# What the Streptomyces allene oxide cyclase barrel-like protein asks of an antibody

The target is an allene oxide cyclase barrel-like domain-containing protein from Streptomyces, and the sequence shown may be one domain of it.

Target sequence: MSGSLPASDRVLTIRRAESMAYQDDRDELALHEATTGEQIALFDLEEIAVDPDYDEFDDAYVLDSGHVLVTGKLKPQGRTPGICHWLFKAATLQPLGRLRYPVPVSEDVTPLGDGAWLTRHGGQLHHWALG

Starting antibody Fv, VH then VL: VH: EVQLQQSGAELVKPGASVKLSCTSSGFTDTDYFIQWVKQRPEEGLEWIGRIYFSRGVTKYDPKFQGKATITVDTSSNTAYLQLNSLTSEDTALYYCTRLSRDVGNFSDYWGQGTLVTVSA VL: DIQMTQSPASLSASVGETVTITCRASGNSSSWLSWFQQKQGKSPQLLVYSIDNLADGVPSRFSGSGSGTQYSLKINSLQPEDFGTYYCQHSYNGLSTFGGGTKLEIK

Structure prediction before any mutation:
Amino acid sequence: MSGSLPASDRVLTIRRAESMAYQDDRDELALHEATTGEQIALFDLEEIAVDPDYDEFDDAYVLDSGHVLVTGKLKPQGRTPGICHWLFKAATLQPLGRLRYPVPVSEDVTPLGDGAWLTRHGGQLHHWALG
Amino acid sequence: EVQLQQSGAELVKPGASVKLSCTSSGFTDTDYFIQWVKQRPEEGLEWIGRIYFSRGVTKYDPKFQGKATITVDTSSNTAYLQLNSLTSEDTALYYCTRLSRDVGNFSDYWGQGTLVTVSA
Amino acid sequence: DIQMTQSPASLSASVGETVTITCRASGNSSSWLSWFQQKQGKSPQLLVYSIDNLADGVPSRFSGSGSGTQYSLKINSLQPEDFGTYYCQHSYNGLSTFGGGTKLEIK
Repeated sequence: MSGSLPASDRVLTIRRAESMAYQDDRDELALHEATTGEQIALFDLEEIAVDPDYDEFDDAYVLDSGHVLVTGKLKPQGRTPGICHWLFKAATLQPLGRLRYPVPVSEDVTPLGDGAWLTRHGGQLHHWALG
Repeated sequence: EVQLQQSGAELVKPGASVKLSCTSSGFTDTDYFIQWVKQRPEEGLEWIGRIYFSRGVTKYDPKFQGKATITVDTSSNTAYLQLNSLTSEDTALYYCTRLSRDVGNFSDYWGQGTLVTVSA
Repeated sequence: DIQMTQSPASLSASVGETVTITCRASGNSSSWLSWFQQKQGKSPQLLVYSIDNLADGVPSRFSGSGSGTQYSLKINSLQPEDFGTYYCQHSYNGLSTFGGGTKLEIK
């Protein structure tokens, strides 16, 4: 999934980068200048993977002008995958850390555009805000 | 209080093996890495490897492949570092450390260090 | 295999001065670079993570920066308690490497 930052000519994507030397695909979080296509920032999502051979990263969401949320799955321990969310600086794609929720969350996120977002689990919606 | 308590000093002969322990207290969360770091007398820090505590997934610096083995026992909240085929170059202080990557709580915890002395 | 070149190896400065310590990675860049302080006889402590974010409780006179494979730790208005040894740590693809360290002595 990709998105544009507010009041910006920039595009945010998660992309699969092919490595000729290593014979594997790598998930990357990328920011590009929309008009020129020039890459502004890149983060190799394997840097936050617990097990790079198995963990998956699915979507990126713009929360506000300063923050991006990335969703992913951890390798299951014989059952369903674990769910993880990571926060990044929007301008540089530097990681800020893993979000810890007091309740279970699904992979699905609905950003509200003002730095807040919704998650769901078991038919319930939960509202979150930074800070 | 959150603490990492390491096992006591070891005096061992060349060629032997040793197993060091690092016990976490004050935590209920297993979603973190334990890392092991070597520091020879009057020298800098060397990263040995890490283990994801709840799942046992490891990574090692290539220099320590075959030398070091990192394991965990989740029931006792303890991580272990085993060092094999000890030589005088293994004489060092060994730290365990835990790094939180959680937003709003990006802190580290270090054990007190375990001195290993390899002497004929 | 990533190598970190940290400079200078030692540094003397007076209280109130501003100092800068640098690290250069020999390979891939990463936003997951940290800085640690180790005082004589004590365990290291985290100062900066993810290039420029201060760890909890670290004074604002410390700051990190970097671009590409070059990274810096800056200490504004040096204080007596800042005496000690500083290390960068680069992490990439689950592997980490420490820089060689910088011993900071107060004149």

Every structure here is a computed model, and every verdict on whether a substitution strengthened, weakened or preserved binding was also computed, not measured.

## The V50 patch, CDR-H1 and CDR-H2

The first variant carried VH F33G, in CDR-H1 (numbering runs sequentially along each chain). It ranked far lower than the parent sequence and was dropped. F33 had packed against the target's V50. Glycine has no side chain to fill that space, which probably contributed, and the model no longer placed this residue with confidence.

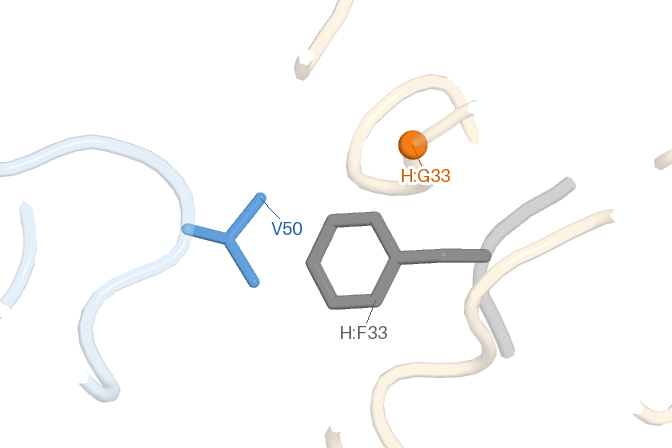
Close-up of VH F33G beside target residue V50, with the old side chain in gray, the new one in orange and the target in blue. Dashes in these pictures mark polar contacts in a single prediction; the text follows the consensus of the predictions, so the two can differ.

Next came VH R50M, in CDR-H2. This variant ranked level with the parent sequence, which stayed in place. R50 had made only slight contact with the target's A49 and V50, and M50 made no lasting contact. Elsewhere, VH Y52 picked up packing on D51 and P52, and VH F106 on G97, without a predicted gain. The side chain at position 50 seemed to matter little in either form.

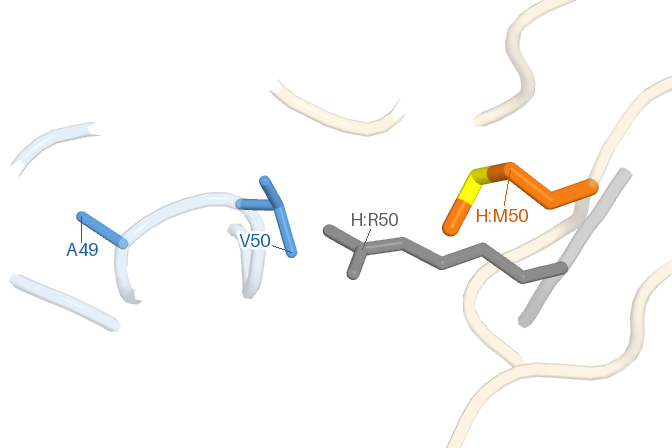
Close-up of VH R50M, with target residues A49 and V50.

## CDR-H3 on the target's 96–99 strand, and the loops around it

VH V103E changed the middle of CDR-H3. It was predicted to impair binding severely, so V103 was kept. The valine had packed on the target's L87, G97 and L99, while its backbone paired with that of R98. With glutamate, the modelled placement was no longer confident. A charged side chain is likely a poor match for this largely nonpolar surface.

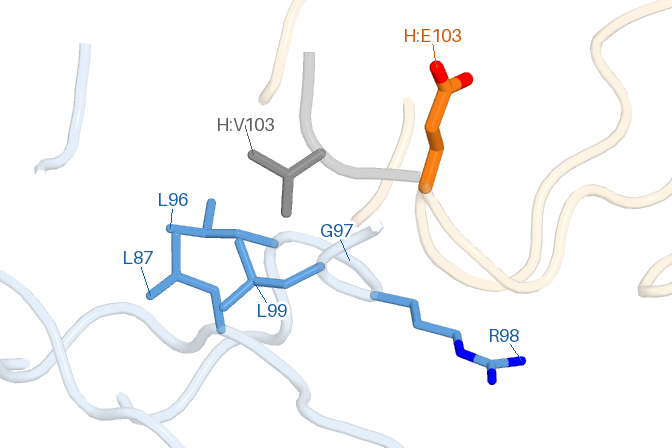
Close-up of VH V103E, with the variant laid onto the earlier design's pose and target residues L87, L96, G97, R98 and L99 drawn.

VL S91I, in CDR-L3, was expected to bind about as well as the parent sequence, and was not adopted. Serine and isoleucine alike only grazed the target's E47. With so little contact before or after, the flat result is unsurprising.

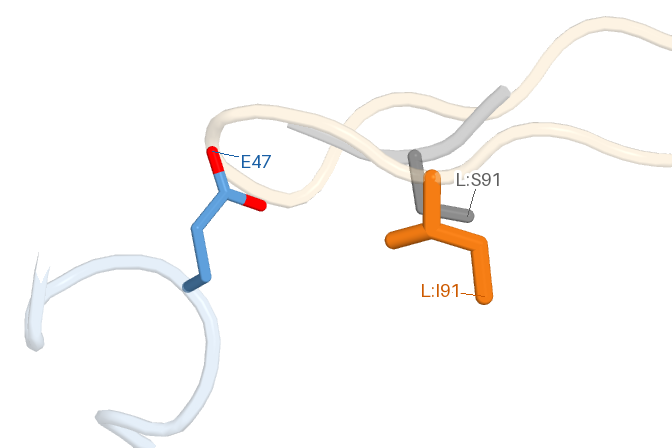
Close-up of VL S91I, with target residue E47.

VH D29E, in CDR-H1, also left the predicted ranking essentially unchanged, and the parent sequence stood. Neither acid held a steady contact with the target. Some neighbors shifted: VH R55 traded packing on Q77 for packing on P76, and VL W32 gained packing on E47 and a hydrogen bond to its backbone. The substitution kept the negative charge, so a small effect is plausible.

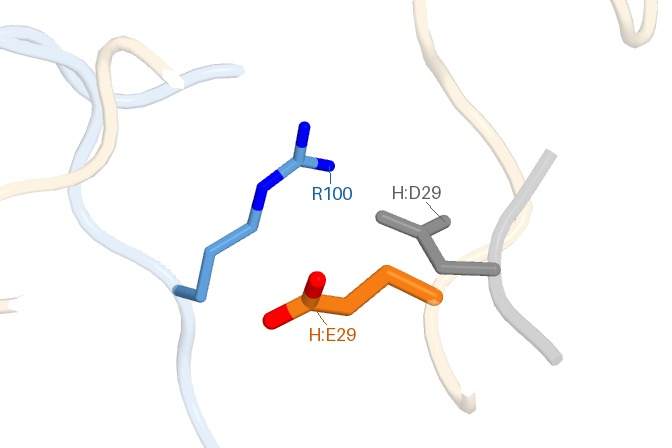
Close-up of VH D29E, with target residue R100.

VL Y92L, in CDR-L3, again gave no clear change in rank and was not carried forward. Y92 had hydrogen-bonded to the target's D44 and packed on E47; L92 made only slight contact with both. VH K59 gained a salt bridge with E46, while VH R55 lost its packing on Q77 and VL S31 its packing on F43. The contacts don't settle why these changes balanced out.

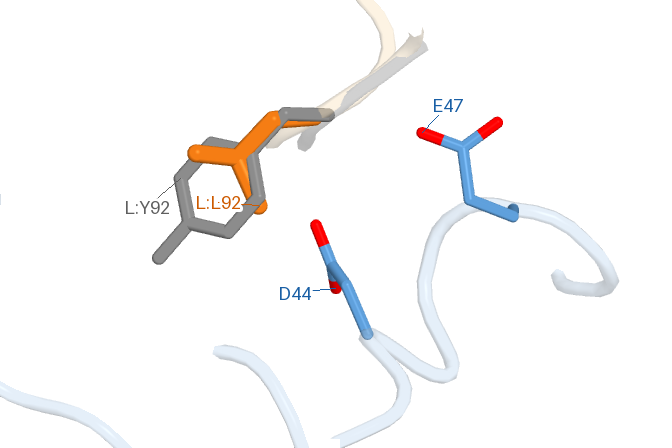
Close-up of VL Y92L, with the old binder laid onto the new pose and target residues D44 and E47 drawn.

## CDR-H2 near K75 to Q77, and combined substitutions

VH R55Y, in CDR-H2, was predicted to improve binding and became the new parent sequence. R55 had hydrogen-bonded to the backbone of the target's K75 and packed on Q77. Y55 packed instead on L74 and P76, where an aromatic ring probably suits the nonpolar surface better than a charged chain. On the light chain, W32 gained a hydrogen bond to the backbone of E47 and S50 one to Q94, while S31 lost its packing on F43.

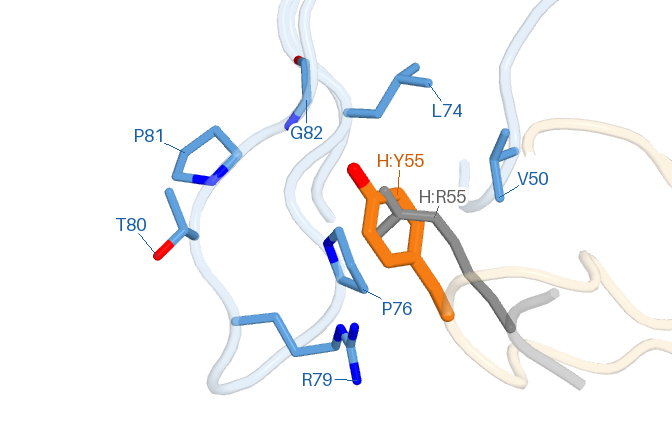
Close-up of VH R55Y, with target residues V50, L74, P76, R79, T80, P81 and G82.

Three substitutions then arrived together: VH S107F in CDR-H3, VL W32I in CDR-L1 and VL N93S in CDR-L3. The variant ranked higher, and all three were carried forward. Neither S107 nor F107 touched the target steadily. W32 had packed on E47, W86 and P95 and hydrogen-bonded to the backbone of E47; I32 packed on F43 and P95. N93 had packed on and hydrogen-bonded to Y22; S93 lost both contacts but kept the backbone hydrogen bond to E47.

Other contacts moved as well. VH D31 formed salt bridges with R98 and R100, and VH F106 packed on L96. VH Y52 lost a hydrogen bond to R98, VL S31 its packing on P95, and VL S50 its backbone hydrogen bond to Q94. The improvement belongs to the set, because no variant separated its members.

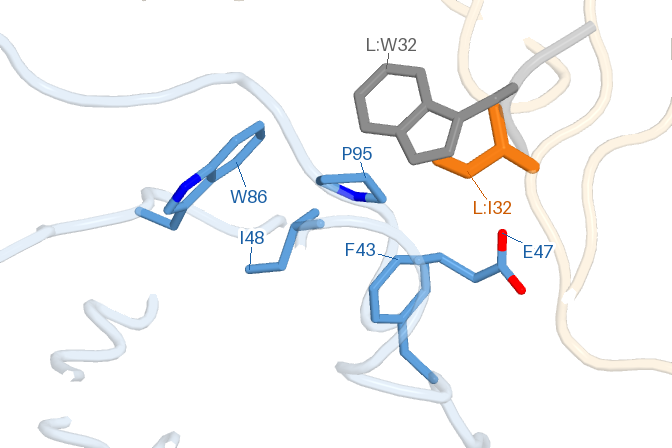
Close-up of VL W32I, with target residues F43, E47, I48, W86 and P95.

Another triple variant combined VH Y55N in CDR-H2, VH D102G in CDR-H3 and VL Y92V in CDR-L3. It was expected to be a weaker binder, and none of the three was kept. Y55 had packed on P76, whereas N55 only brushed V50. D102 had packed on R100 and formed a salt bridge with it; G102 made slight contact with L96, G97 and R98. V92 preserved the backbone hydrogen bond that Y92 made to E47.

VH D31 also lost its salt bridge and backbone hydrogen bond to R100, although VH D29 gained a salt bridge there, D31 packed on R98, and VH R101 hydrogen-bonded to the backbone of I48. Lost packing and lost charge pairing could both have contributed, but their shares can't be separated.

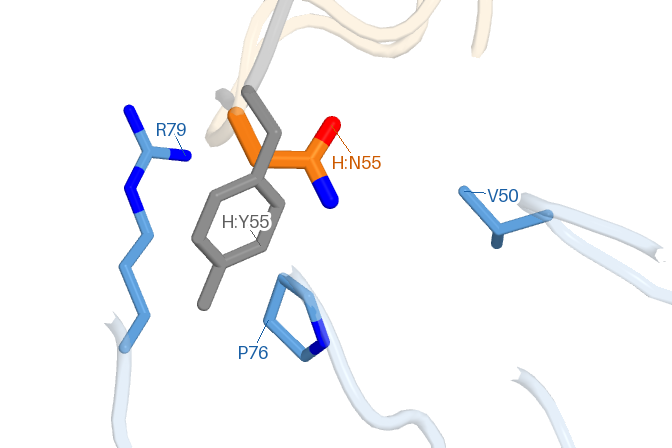
Close-up of VH Y55N, with target residues V50, P76 and R79.

## CDR-L2 at K89, then CDR-H1 and CDR-L3 again

VL D52L, in CDR-L2, ranked lower than the parent sequence and was set aside. D52 had formed a salt bridge with the target's K89. Leucine cannot pair with that positive charge, a likely reason for the decline, and it made only slight contact with Q94. VL S93 gained a hydrogen bond to E46, but VH D31 lost its salt bridge with R98 and VL I51 its packing on Q94.

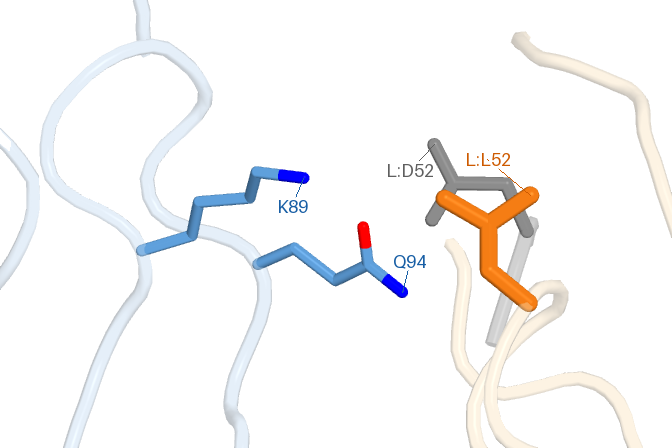
Close-up of VL D52L, with target residues K89 and Q94.

VH F33Y returned to the CDR-H1 position beside V50. It was predicted to impair binding, so phenylalanine stayed. Y33 gave up the packing on V50 for a hydrogen bond to the backbone of A49. The more polar ring may suit this patch less well. VH K59 gained a salt bridge with E46, while VH F106 lost its packing on L96.

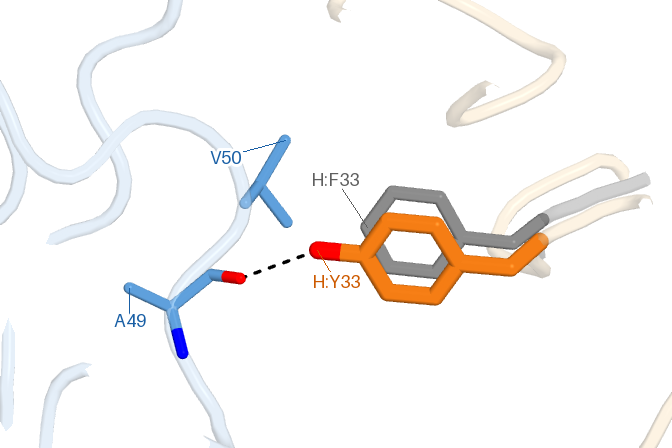
Close-up of VH F33Y, with target residues A49 and V50.

VL Y92N, in CDR-L3, was predicted to bind about equally well, and the parent sequence was retained. Tyrosine and asparagine both kept the backbone hydrogen bond to the target's E47. Because the backbone makes that contact, it probably depends little on the side chain.

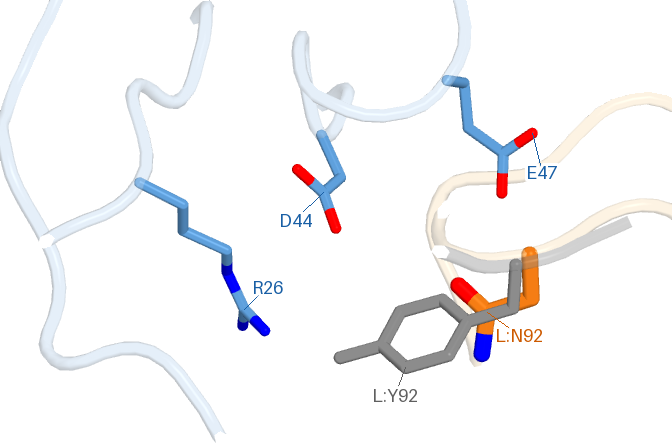
Close-up of VL Y92N, with target residues R26, D44 and E47.

## The R100 contact, the light-chain face and the end of CDR-H3

VH D102R reversed the charge at a CDR-H3 position. The variant was expected to be a weaker binder, and D102 remained. The aspartate had packed on the target's R100 and formed a salt bridge with it. R102 still packed there, but two positive charges repel, which probably weakened the predicted interaction. VH D29 gained a salt bridge with R100 and VH D31 packed on R98, while D31 lost its backbone hydrogen bond to R100 and VL S30 its packing on L42.

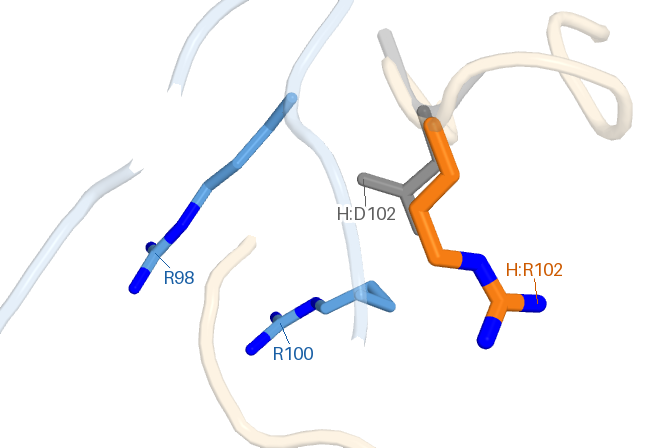
Close-up of VH D102R, with target residues R98 and R100.

VL S50R, in CDR-L2, ranked far lower and was rejected. S50 had hydrogen-bonded to the backbone of the target's P95; R50 packed on P95 instead. The much larger side chain may have disturbed its surroundings, since VL I32 lost its packing on P95 and VL I51 its packing on Q94. New contacts did not rescue the ranking: VH D29 formed a salt bridge with R100, VH R50 hydrogen-bonded to the backbone of V50, and VL Y92 packed on Y22.

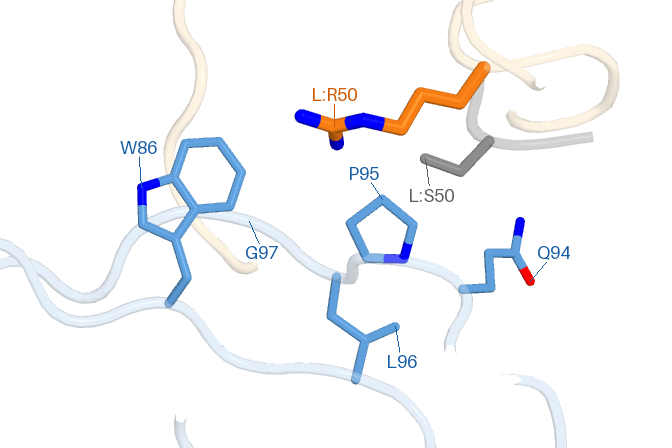
Close-up of VL S50R, with target residues W86, Q94, P95, L96 and G97.

VL I32H, in CDR-L1, was predicted to impair binding, and isoleucine was kept. I32 had packed on the target's F43 and P95, but H32 held no steady contact. Histidine's greater polarity probably fits this nonpolar spot less well. Packing also disappeared between VH F106 and L96, VL S30 and L42, and VL I51 and Q94.

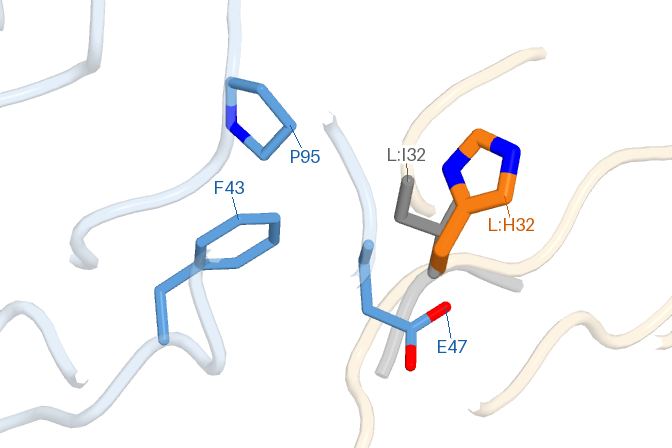
Close-up of VL I32H, with target residues F43, E47 and P95.

VH F106W, near the end of CDR-H3, was predicted to improve binding and was carried forward. F106 had packed on the target's L96; W106 covered P95, L96 and G97. The larger aromatic surface is a plausible source of the gain. VL S93 also gained a hydrogen bond to R26, while VL S30 lost its packing on L42.

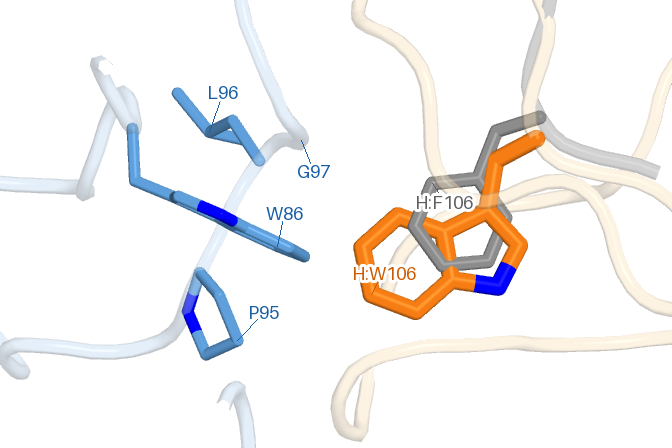
Close-up of VH F106W, with target residues W86, P95, L96 and G97.

## What this target wants from a binder

The best-ranked design carries VH R55Y, S107F and F106W with VL W32I and N93S. It ranked far higher than the starting antibody, with a confidently modelled interface.

Final Fv, VH then VL: VH: EVQLQQSGAELVKPGASVKLSCTSSGFTDTDYFIQWVKQRPEEGLEWIGRIYFSYGVTKYDPKFQGKATITVDTSSNTAYLQLNSLTSEDTALYYCTRLSRDVGNWFDYWGQGTLVTVSA VL: DIQMTQSPASLSASVGETVTITCRASGNSSSILSWFQQKQGKSPQLLVYSIDNLADGVPSRFSGSGSGTQYSLKINSLQPEDFGTYYCQHSYSGLSTFGGGTKLEIK

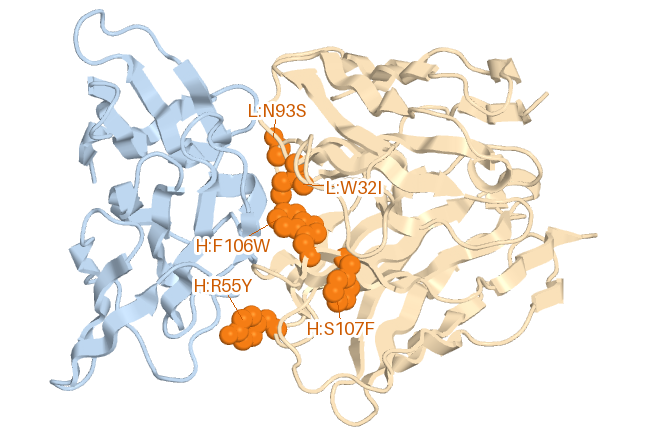
The whole final complex, with the target in pale blue, the binder in pale orange and the side chains that differ from the start as orange spheres.

In CDR-H1 and CDR-H2, the predictions favor phenylalanine at VH 33 against V50; both glycine and tyrosine ranked lower. At VH 55 they favor tyrosine over arginine, with packing near P76. Asparagine there appeared only in a weaker-ranked triple, so its own effect is unknown.

In CDR-H3, they favor a compact nonpolar residue at VH 103 and warn against glutamate. VH 102 calls for a negative charge facing R100: arginine ranked lower, while glycine was tested only in combination. A broad aromatic side chain at VH 106 suits the P95 to G97 surface.

On the light chain, the predictions favor aspartate at VL 52 opposite K89 and a small polar serine at VL 50 beside P95, where arginine fared very badly. At VL 32, isoleucine is preferred to histidine, but its advantage over tryptophan was never isolated from VH S107F and VL N93S.

Some positions appear tolerant. VH 50 accepted methionine, VH 29 glutamate and VL 91 isoleucine with little predicted effect, as VL 92 did leucine and asparagine. The broad lesson is to match the nonpolar patches with well-fitted nonpolar side chains, answer K89 and R100 with negative charge, and avoid placing bulk or charge where a small or nonpolar residue already fits.